Researcher: The target is a bacterial lipoyl-binding domain-containing protein: MTSTPLLMPQLGNEITEAEVTEWLKQPGDTVEKDELVVIITTTKMSMELEAPAAGKLGEILVPEGELAEVGAALTMIESR

The starting antibody Fv is: VH: EVQLLESGGGLVQPGGSLRLSCAASGFNFSSGAMSWVRQAPGKGLEWVSSITGGRDITYYADSVKGRFTISRDNSKNTLYLQMNSLRAEDTAVYYCARLLYTKSKGGYGTAVWGQGTTVTVSS VL: QAVLTQPASLSASPGASASLTCTLRSGFSVDGHSIYWYQQKPGSPPQYLLRYKSDSKKQQGSGVPSRFSGSKDASANAGILLISGLQSEDEADYYCMIIFGGRWVFGGGTKLTVL

The two are predicted to dock like this:
Amino acid sequence: MTSTPLLMPQLGNEITEAEVTEWLKQPGDTVEKDELVVIITTTKMSMELEAPAAGKLGEILVPEGELAEVGAALTMIESR
Amino acid sequence: EVQLLESGGGLVQPGGSLRLSCAASGFNFSSGAMSWVRQAPGKGLEWVSSITGGRDITYYADSVKGRFTISRDNSKNTLYLQMNSLRAEDTAVYYCARLLYTKSKGGYGTAVWGQGTTVTVSS
Amino acid sequence: QAVLTQPASLSASPGASASLTCTLRSGFSVDGHSIYWYQQKPGSPPQYLLRYKSDSKKQQGSGVPSRFSGSKDASANAGILLISGLQSEDEADYYCMIIFGGRWVFGGGTKLTVL
């Protein structure tokens, strides 16, 4: 069993955090590598983030409407 | 397979109210956001409102804020739009819609649209 | 000022190519957004064509011919829908869309006429 974090990515232009706008998957959902799982929003853009690995989406660590800093784990992907 | 079916449209006078419904089947309704999009006669597509699957966070176009309320009942796989204080400019075909984010044969999934329900606001 | 701008109309001959643009307003960057494209024929709901973010992050809609493709022109801050080998059934309205802050933002649509 392997647990891979989905991290808030580098956002450029000295932007250090973003809002989690919408989770596209829920805990327990099966995801493939590169499948879209969450939308984040900065003052300049919204972007979809992809699953870093295939597996099951774990606990939501940063719920919709909340902010996370660059490098924070947003959820875990539980793989076999 | 995947289906969205809107209902509840009709003719109503300015200032009136209608409640639209969208019945969904063939996909995991509760796991993602649902949206309403409208199209006035001869005009383009206009997003109206969305509601997320996780915490039911709602978003509204400025043109409808304070007058429209989006909601969902996950036990019935149904999306709603309560429309109050209707105006002539709200006359449109109203679609419910969903972006499906699933990987299939090397690609991601399809946006799904209903057939639409017509709302006419006229004196 | 509209967030997404599309030309109102475009004409092209059968067998030719059409390039439909979707320009983001100053203050938005095409680089970070997925551009979603929809086709709508008279009397029908819109139909999903494709999503394009980059050459490695894109999706074709189910059953959408490969002659439909997406790209971006960063210098013009625009998404592009390319339709090659135009056929008479490609005559339709075409909308682009982005997602921003939980909202869907549509362009005004381009009416494509195939002569």
């Amino acid at each position: 069993m392997t647990s891979t974090p989905l991290l808030m990515p580098q956002l450029g232009n000295e932007i250090t955090e973003a809002e989690v706008t919408e989770w596209l998957k829920q805990p327990g959902d099966t995801v493939e590598k590169d499948e879209l799982v969450v939308i984040i929003t900065t003052t300049k853009m919204s972007m979809e983030l992809e699953a870093p690995a295939a597996g099951k989406l774990g606990e939501i660590l940063v719920p919709e409407g909340e902010l996370a800093e660059v490098g924070a784990a947003l959820t875990m992907i539980e793989s076999r | 397979e995947v289906q969205l079916l809107e209902s509840g449209g009709g003719l109503v006078q300015p200032g009136g109210s209608l409640r639209l419904s969208c019945a969904a089947s063939g996909f995991n309704f509760s796991s993602g956001a649902m949206s309403w999009v409208r199209q006035a006669p001869g005009k383009g597509l206009e997003w109206v409102s969305s509601i997320t699957g996780g915490r039911d966070i709602t978003y509204y176009a400025d043109s409808v804020k304070g007058r429209f309320t989006i909601s969902r009942d996950n036990s019935k796989n149904t999306l709603y739009l309560q429309m109050n204080s209707l105006r002539a400019e709200d006359t449109a075909v109203y679609y419910c819609a969903r972006l499906l984010y699933t990987k299939s044969k090397g690609g991601y999934g399809t946006a799904v649209w209903g057939q639409g329900t017509t709302v006419t606001v006229s004196s | 000022q509209a967030v997404l701008t599309q030309p109102a109309s475009l004409s092209a001959s059968p067998g030719a190519s059409a390039s439909l643009t979707c320009t983001l307003r100053s203050g938005f960057s095409v680089d970070g957004h997925s551009i979603y494209w929809y086709q709508q024929k008279p009397g029908s709901p819109p139909q999903y064509l494709l999503r394009y973010k980059s050459d490695s992050k894109k999706q074709q809609g189910s059953g959408v011919p490969s002659r439909f493709s997406g790209s971006k022109d960063a210098s013009a801050n625009a998404g592009i829908l390319l339709i090659s080998g135009l056929q008479s059934e490609d005559e339709a309205d075409y909308y682009c869309m982005i997602i921003f802050g939980g909202r869907w933002v549509f362009g005004g649509g381009t009416k494509l006429t195939v002569l």

Modeller: All structures and effects of sequence changes discussed here are computed predictions, not measurements.

Researcher: Numbering each chain sequentially, what does light-chain Gly102→His do in CDR-L3?

Modeller: It is predicted to impair binding. Glycine only grazes target Thr21, and the histidine candidate cannot be placed reliably, so the contacts leave the cause open. The starting design remains the reference.

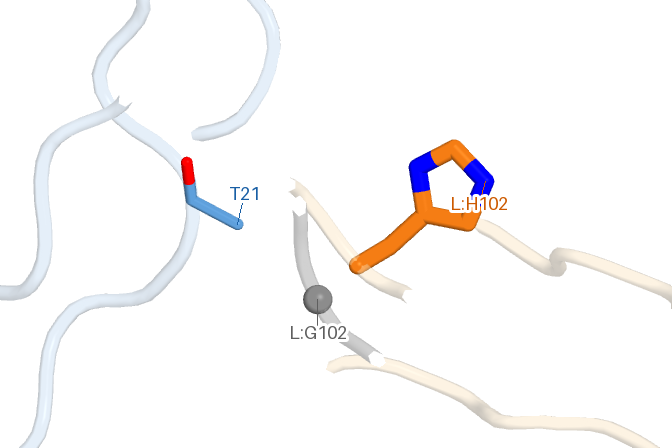
Light-chain Gly102→His near target Thr21, with the old side chain gray, the new one orange and target residues blue. Here and below, any dashes link polar atoms that lie close in one sampled model; the description keeps to bonds found in a majority of the models.

Researcher: And light-chain Lys57→Tyr, in CDR-L2?

Modeller: That is predicted to destabilize the complex severely, so lysine stays. It lies against target Glu50 and forms a salt bridge with it. The tyrosine candidate has no dependable pose, but losing a positive charge beside that glutamate is a plausible cause.

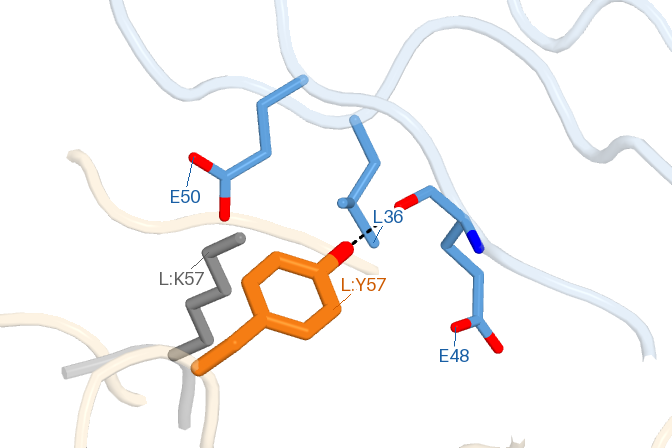
Light-chain Lys57→Tyr with target Leu36, Glu48 and Glu50.

Researcher: What about light-chain Ser34→Arg in CDR-L1?

Modeller: It underperforms badly in silico and is dropped. Serine hydrogen-bonds to target Glu48. Arginine's charge would suit a glutamate, but its bulk may not fit where a small hydroxyl does. Its placement is too uncertain to confirm that.

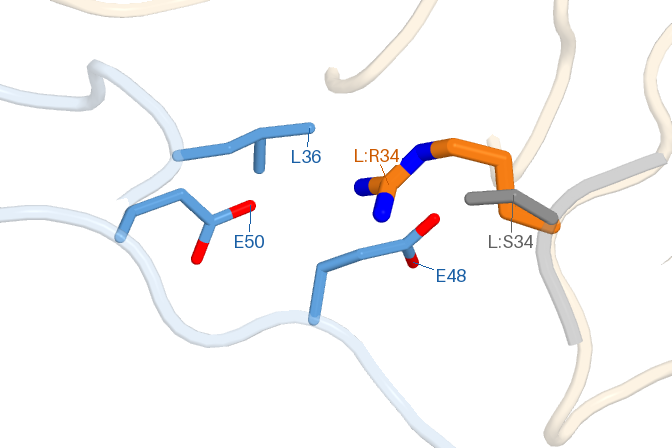
Light-chain Ser34→Arg laid onto the reference pose, with target Leu36, Glu48 and Glu50.

Researcher: Next door, how does light-chain His33→Phe fare?

Modeller: It is predicted to improve binding greatly and becomes the reference. Histidine rests on target Met45, whereas phenylalanine spreads across Lys44, Met45 and Ser46. A nonpolar ring probably suits the methionine better. Nearby, light-chain Gly32 gains a backbone-to-backbone hydrogen bond with target Ser46, and light-chain Phe100 reaches target Thr41.

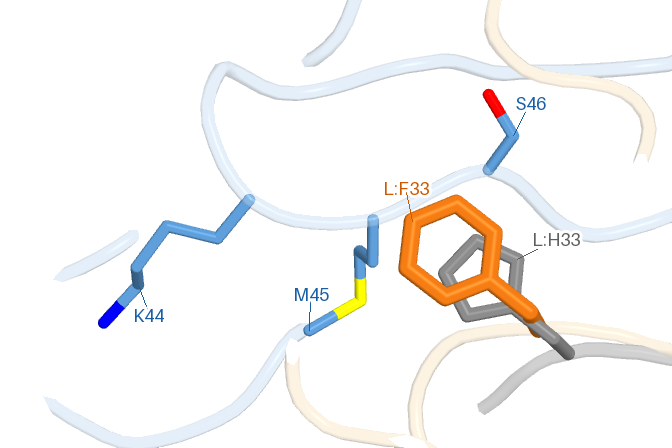
Light-chain His33→Phe with target Lys44, Met45 and Ser46.

Researcher: What follows from light-chain Lys53→Gln in CDR-L2?

Modeller: This swap is predicted to stabilize the complex, and it carries forward. Lysine hardly reaches target Met47, while glutamine settles against it, perhaps because a neutral side chain is easier to accommodate beside methionine. The gain comes even though light-chain Lys57 loses its packing against target Glu50.

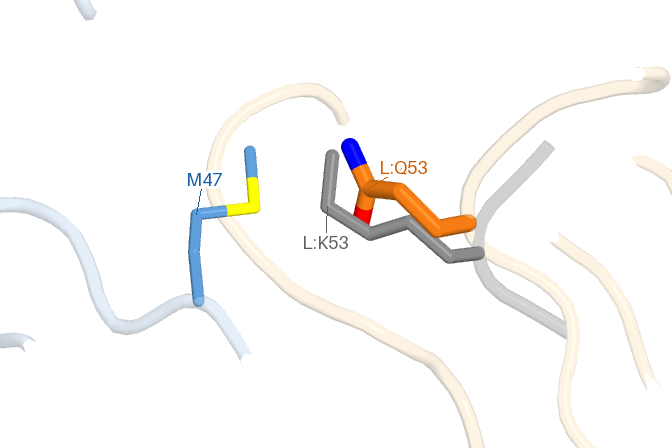
Light-chain Lys53→Gln beside target Met47.

Researcher: How about heavy-chain Tyr101→Arg in CDR-H3?

Modeller: In silico it underperforms the reference, which keeps tyrosine. That residue leans on target Leu36 and has a backbone hydrogen bond to target Lys25. Arginine contacts target Leu24 and Leu36 but lacks the bond. That loss, or placing a charge beside leucines, may explain the decline.

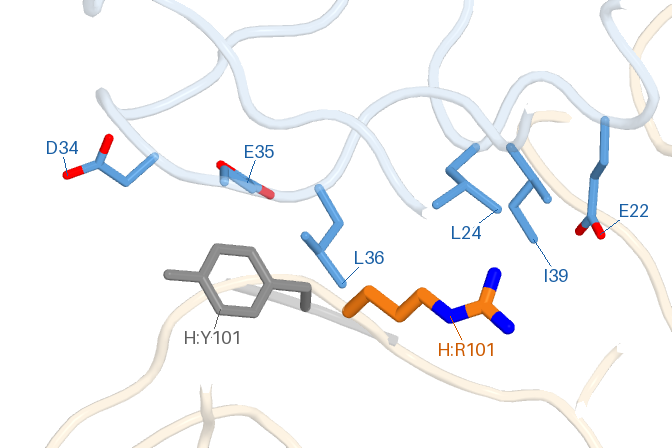
Heavy-chain Tyr101→Arg among target Glu22, Leu24, Asp34, Glu35, Leu36 and Ile39.

Researcher: And heavy-chain Ser30→Gln in CDR-H1?

Modeller: Predicted binding is essentially unchanged. Both residues merely brush target Gln26, so the extra length finds no new partner. Serine stays.

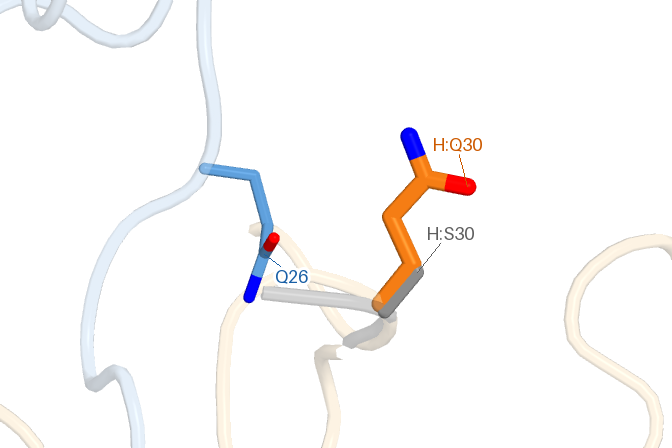
Heavy-chain Ser30→Gln near target Gln26.

Researcher: What happens with light-chain Phe100→Pro in CDR-L3?

Modeller: It is predicted to impair binding sharply and is set aside. Phenylalanine covers target Thr41, Thr43, Lys44 and Met45, while proline only skims Thr41. Light-chain Gln53 also loses target Met47, and light-chain Ile99 loses target Ile39. The broad ring seems to seat this whole region in a way compact proline cannot.

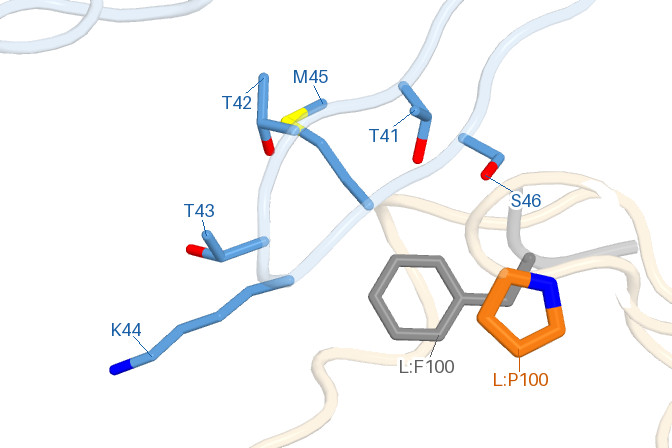
Light-chain Phe100→Pro with the target stretch from Thr41 to Ser46.

Researcher: In the same loop, what does light-chain Trp104→Arg do?

Modeller: This candidate outperforms the reference in silico and replaces it. Tryptophan has no consistent target contact, whereas arginine forms a salt bridge with target Glu22, the likely source of the gain. Light-chain Arg51 also gains a salt bridge to target Glu50, and heavy-chain Leu100 and Lys103 pick up target Leu24 and Glu35, respectively. In exchange, packing is lost between heavy-chain Ala33 and target Glu22, heavy-chain Tyr101 and target Leu36, and light-chain Phe33 and target Lys44.

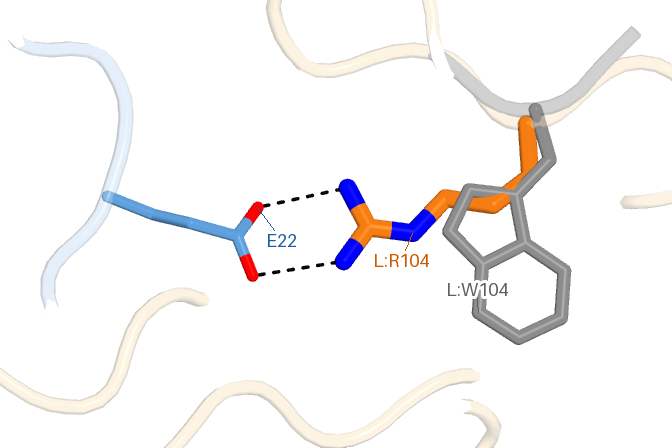
Light-chain Trp104→Arg beside target Glu22.

Researcher: How does light-chain Phe28→Ile in CDR-L1 compare?

Modeller: It comes out about level in silico, so the reference stands. Neither side chain engages the target steadily. Light-chain Phe33 gains packing against target Ser46, without evident benefit.

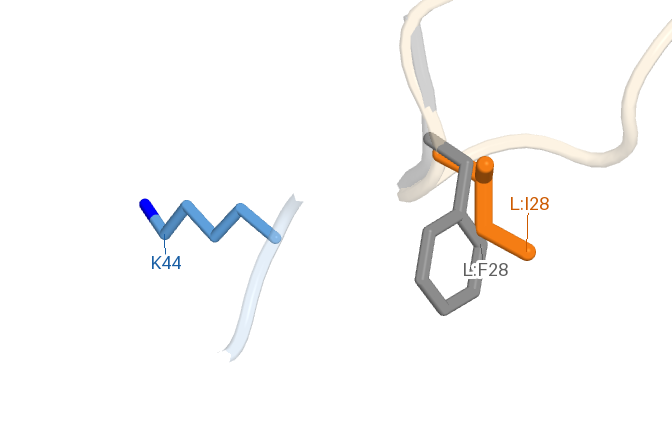
Light-chain Phe28→Ile with target Lys44.

Researcher: And heavy-chain Thr102→Pro in CDR-H3?

Modeller: The complex's predicted stability hardly moves. Threonine lightly touches target Leu24, Lys25, Glu35 and Leu36. Proline sits more snugly against Lys25 and Leu36, and its backbone hydrogen-bonds to that of Leu36. However, heavy-chain Lys103 loses target Glu32, and light-chain Arg51 loses its packing with target Glu48 and its salt bridge to target Glu50. The changes may cancel, and threonine is retained.

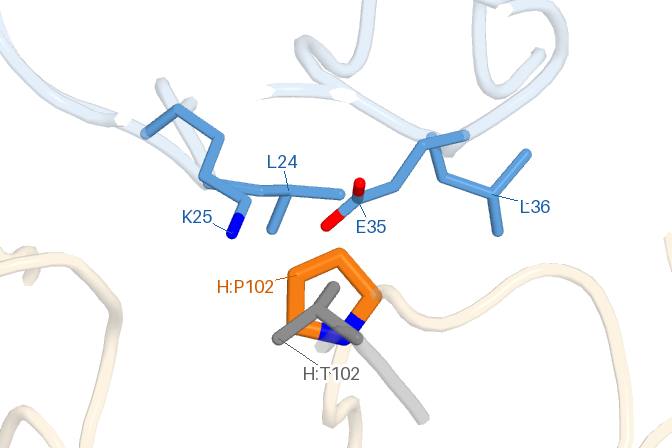
Heavy-chain Thr102→Pro with target Leu24, Lys25, Glu35 and Leu36.

Researcher: What about light-chain Gly101→Pro in CDR-L3?

Modeller: The swap is predicted to destabilize the complex strongly, so glycine remains. Its backbone hydrogen-bonds to target Ser46, whereas proline just grazes target Thr42. Proline has no amide hydrogen and restricts the backbone, which probably reshapes the loop. Light-chain Ile99 picks up a backbone bond to target Ser46, but light-chain Arg51, Gln53 and Phe100 lose packing against target Glu48, Met47 and Thr41, respectively.

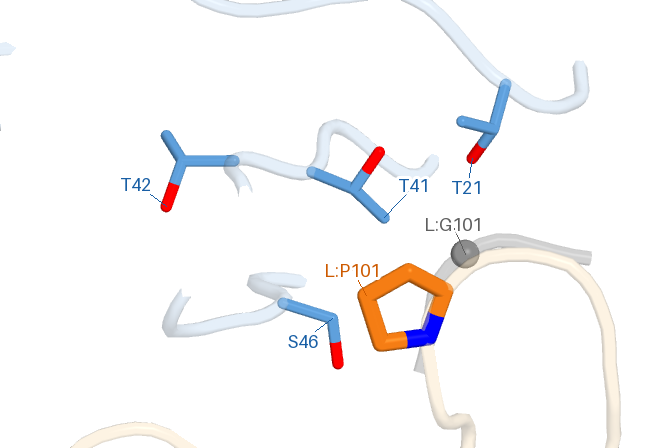
Light-chain Gly101→Pro with target Thr21, Thr41, Thr42 and Ser46.

Researcher: What comes of heavy-chain Lys103→Trp in CDR-H3?

Modeller: There is no clear change in predicted binding, and lysine stays. Both residues lie against target Glu32 and Glu35 and make a backbone hydrogen bond to Glu35, though tryptophan lacks the one to target Lys25. The positive charge appears dispensable despite those acidic neighbours.

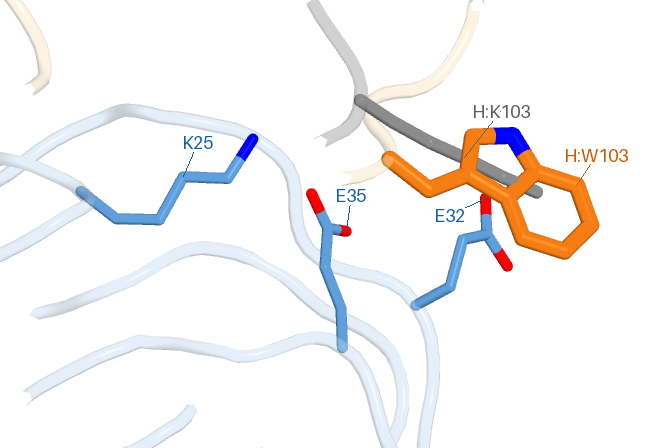
Heavy-chain Lys103→Trp with target Lys25, Glu32 and Glu35.

Researcher: And heavy-chain Asp56→Gly in CDR-H2?

Modeller: It roughly ties with the reference in silico and is not adopted. Either residue scarcely meets target Glu64. The salt bridge from light-chain Arg51 to target Glu50 disappears at no apparent cost.

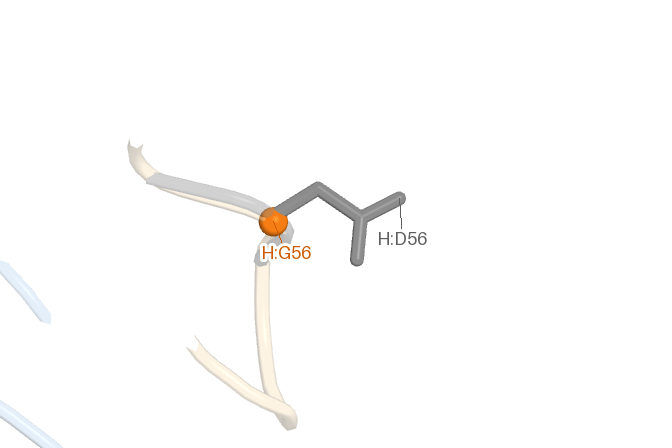
Heavy-chain Asp56→Gly, with no target residue close enough to be drawn.

Researcher: How does heavy-chain Asn28→Asp in CDR-H1 do?

Modeller: Modelled binding stays about the same, and asparagine is kept. Its hydrogen bond to target Asp29 gives way to negative charges sitting close together. That would normally be unfavorable, so the contacts do not explain this tolerance.

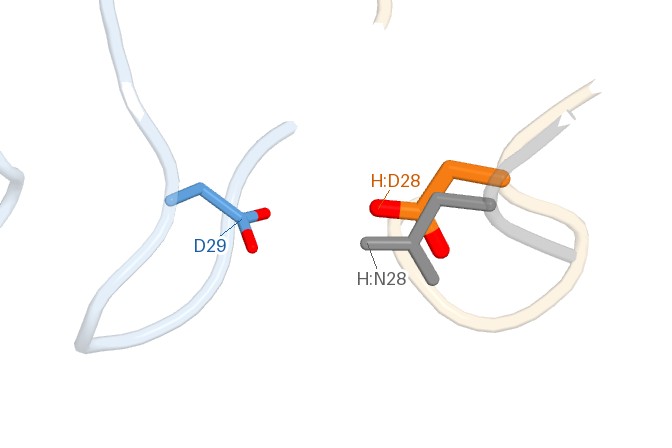
Heavy-chain Asn28→Asp beside target Asp29.

Researcher: What does heavy-chain Thr52→Gly do in CDR-H2?

Modeller: It is predicted to impair binding severely, so threonine stays. Threonine nestles against target Glu22 and Glu64 and hydrogen-bonds to the latter, while glycine holds no steady contact. Backbone hydrogen bonds also vanish from heavy-chain Gly54 and Arg55 to target Glu64, and from heavy-chain Ser31 to target Gln26. This suggests that the small side chain helps position the surrounding loops.

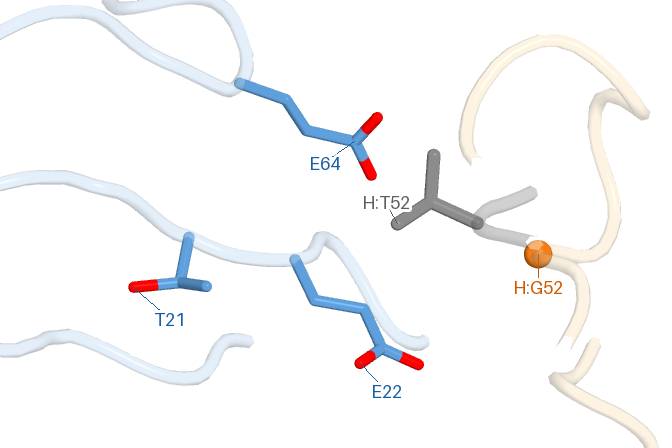
Heavy-chain Thr52→Gly with target Thr21, Glu22 and Glu64.

Researcher: Which candidate ranks highest overall?

Modeller: The one combining light-chain His33→Phe, Lys53→Gln and Trp104→Arg. It far outperforms the start in silico, and its interface is predicted with confidence. Its sequence is: VH: EVQLLESGGGLVQPGGSLRLSCAASGFNFSSGAMSWVRQAPGKGLEWVSSITGGRDITYYADSVKGRFTISRDNSKNTLYLQMNSLRAEDTAVYYCARLLYTKSKGGYGTAVWGQGTTVTVSS VL: QAVLTQPASLSASPGASASLTCTLRSGFSVDGFSIYWYQQKPGSPPQYLLRYQSDSKKQQGSGVPSRFSGSKDASANAGILLISGLQSEDEADYYCMIIFGGRRVFGGGTKLTVL

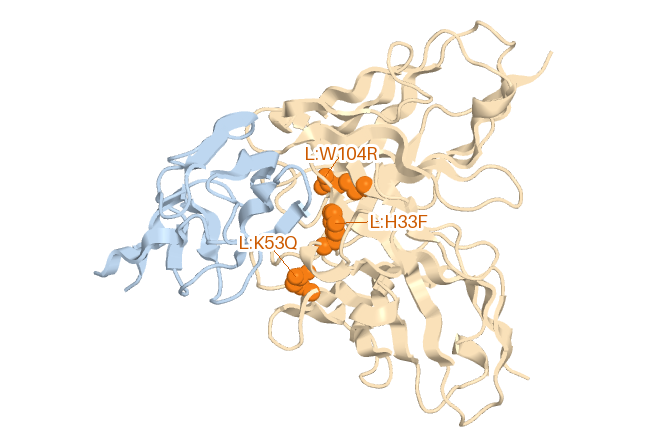
The whole final complex, with the target pale blue, the binder pale orange and side chains that differ from the start as orange spheres.

Researcher: So what does this target want from a binder?

Modeller: The predictions favor nonpolar aromatic rings at light-chain 33 and 100, around target Met45, and neutral glutamine at light-chain 53 against target Met47. Facing the target's glutamates, they favor positive charge in particular places: light-chain Arg104 by target Glu22 and light-chain Lys57 by target Glu50. Light-chain Arg51 and heavy-chain Arg55 also form modelled salt bridges, though no swap tests them directly.

Elsewhere, small residues are preferred. The hydroxyls of light-chain Ser34 and heavy-chain Thr52 suit target Glu48 and Glu64, respectively, and glycine suits light-chain 101 and 102. Heavy-chain 28, 30, 56, 102 and 103 and light-chain 28 each tolerate the swap tried.

The predictions argue against proline at light-chain 100 or 101, tyrosine at light-chain 57, and removing the side chain of heavy-chain Thr52. They also discourage adding arginine merely because the surface is acidic, since it underperforms at light-chain 34 and heavy-chain 101.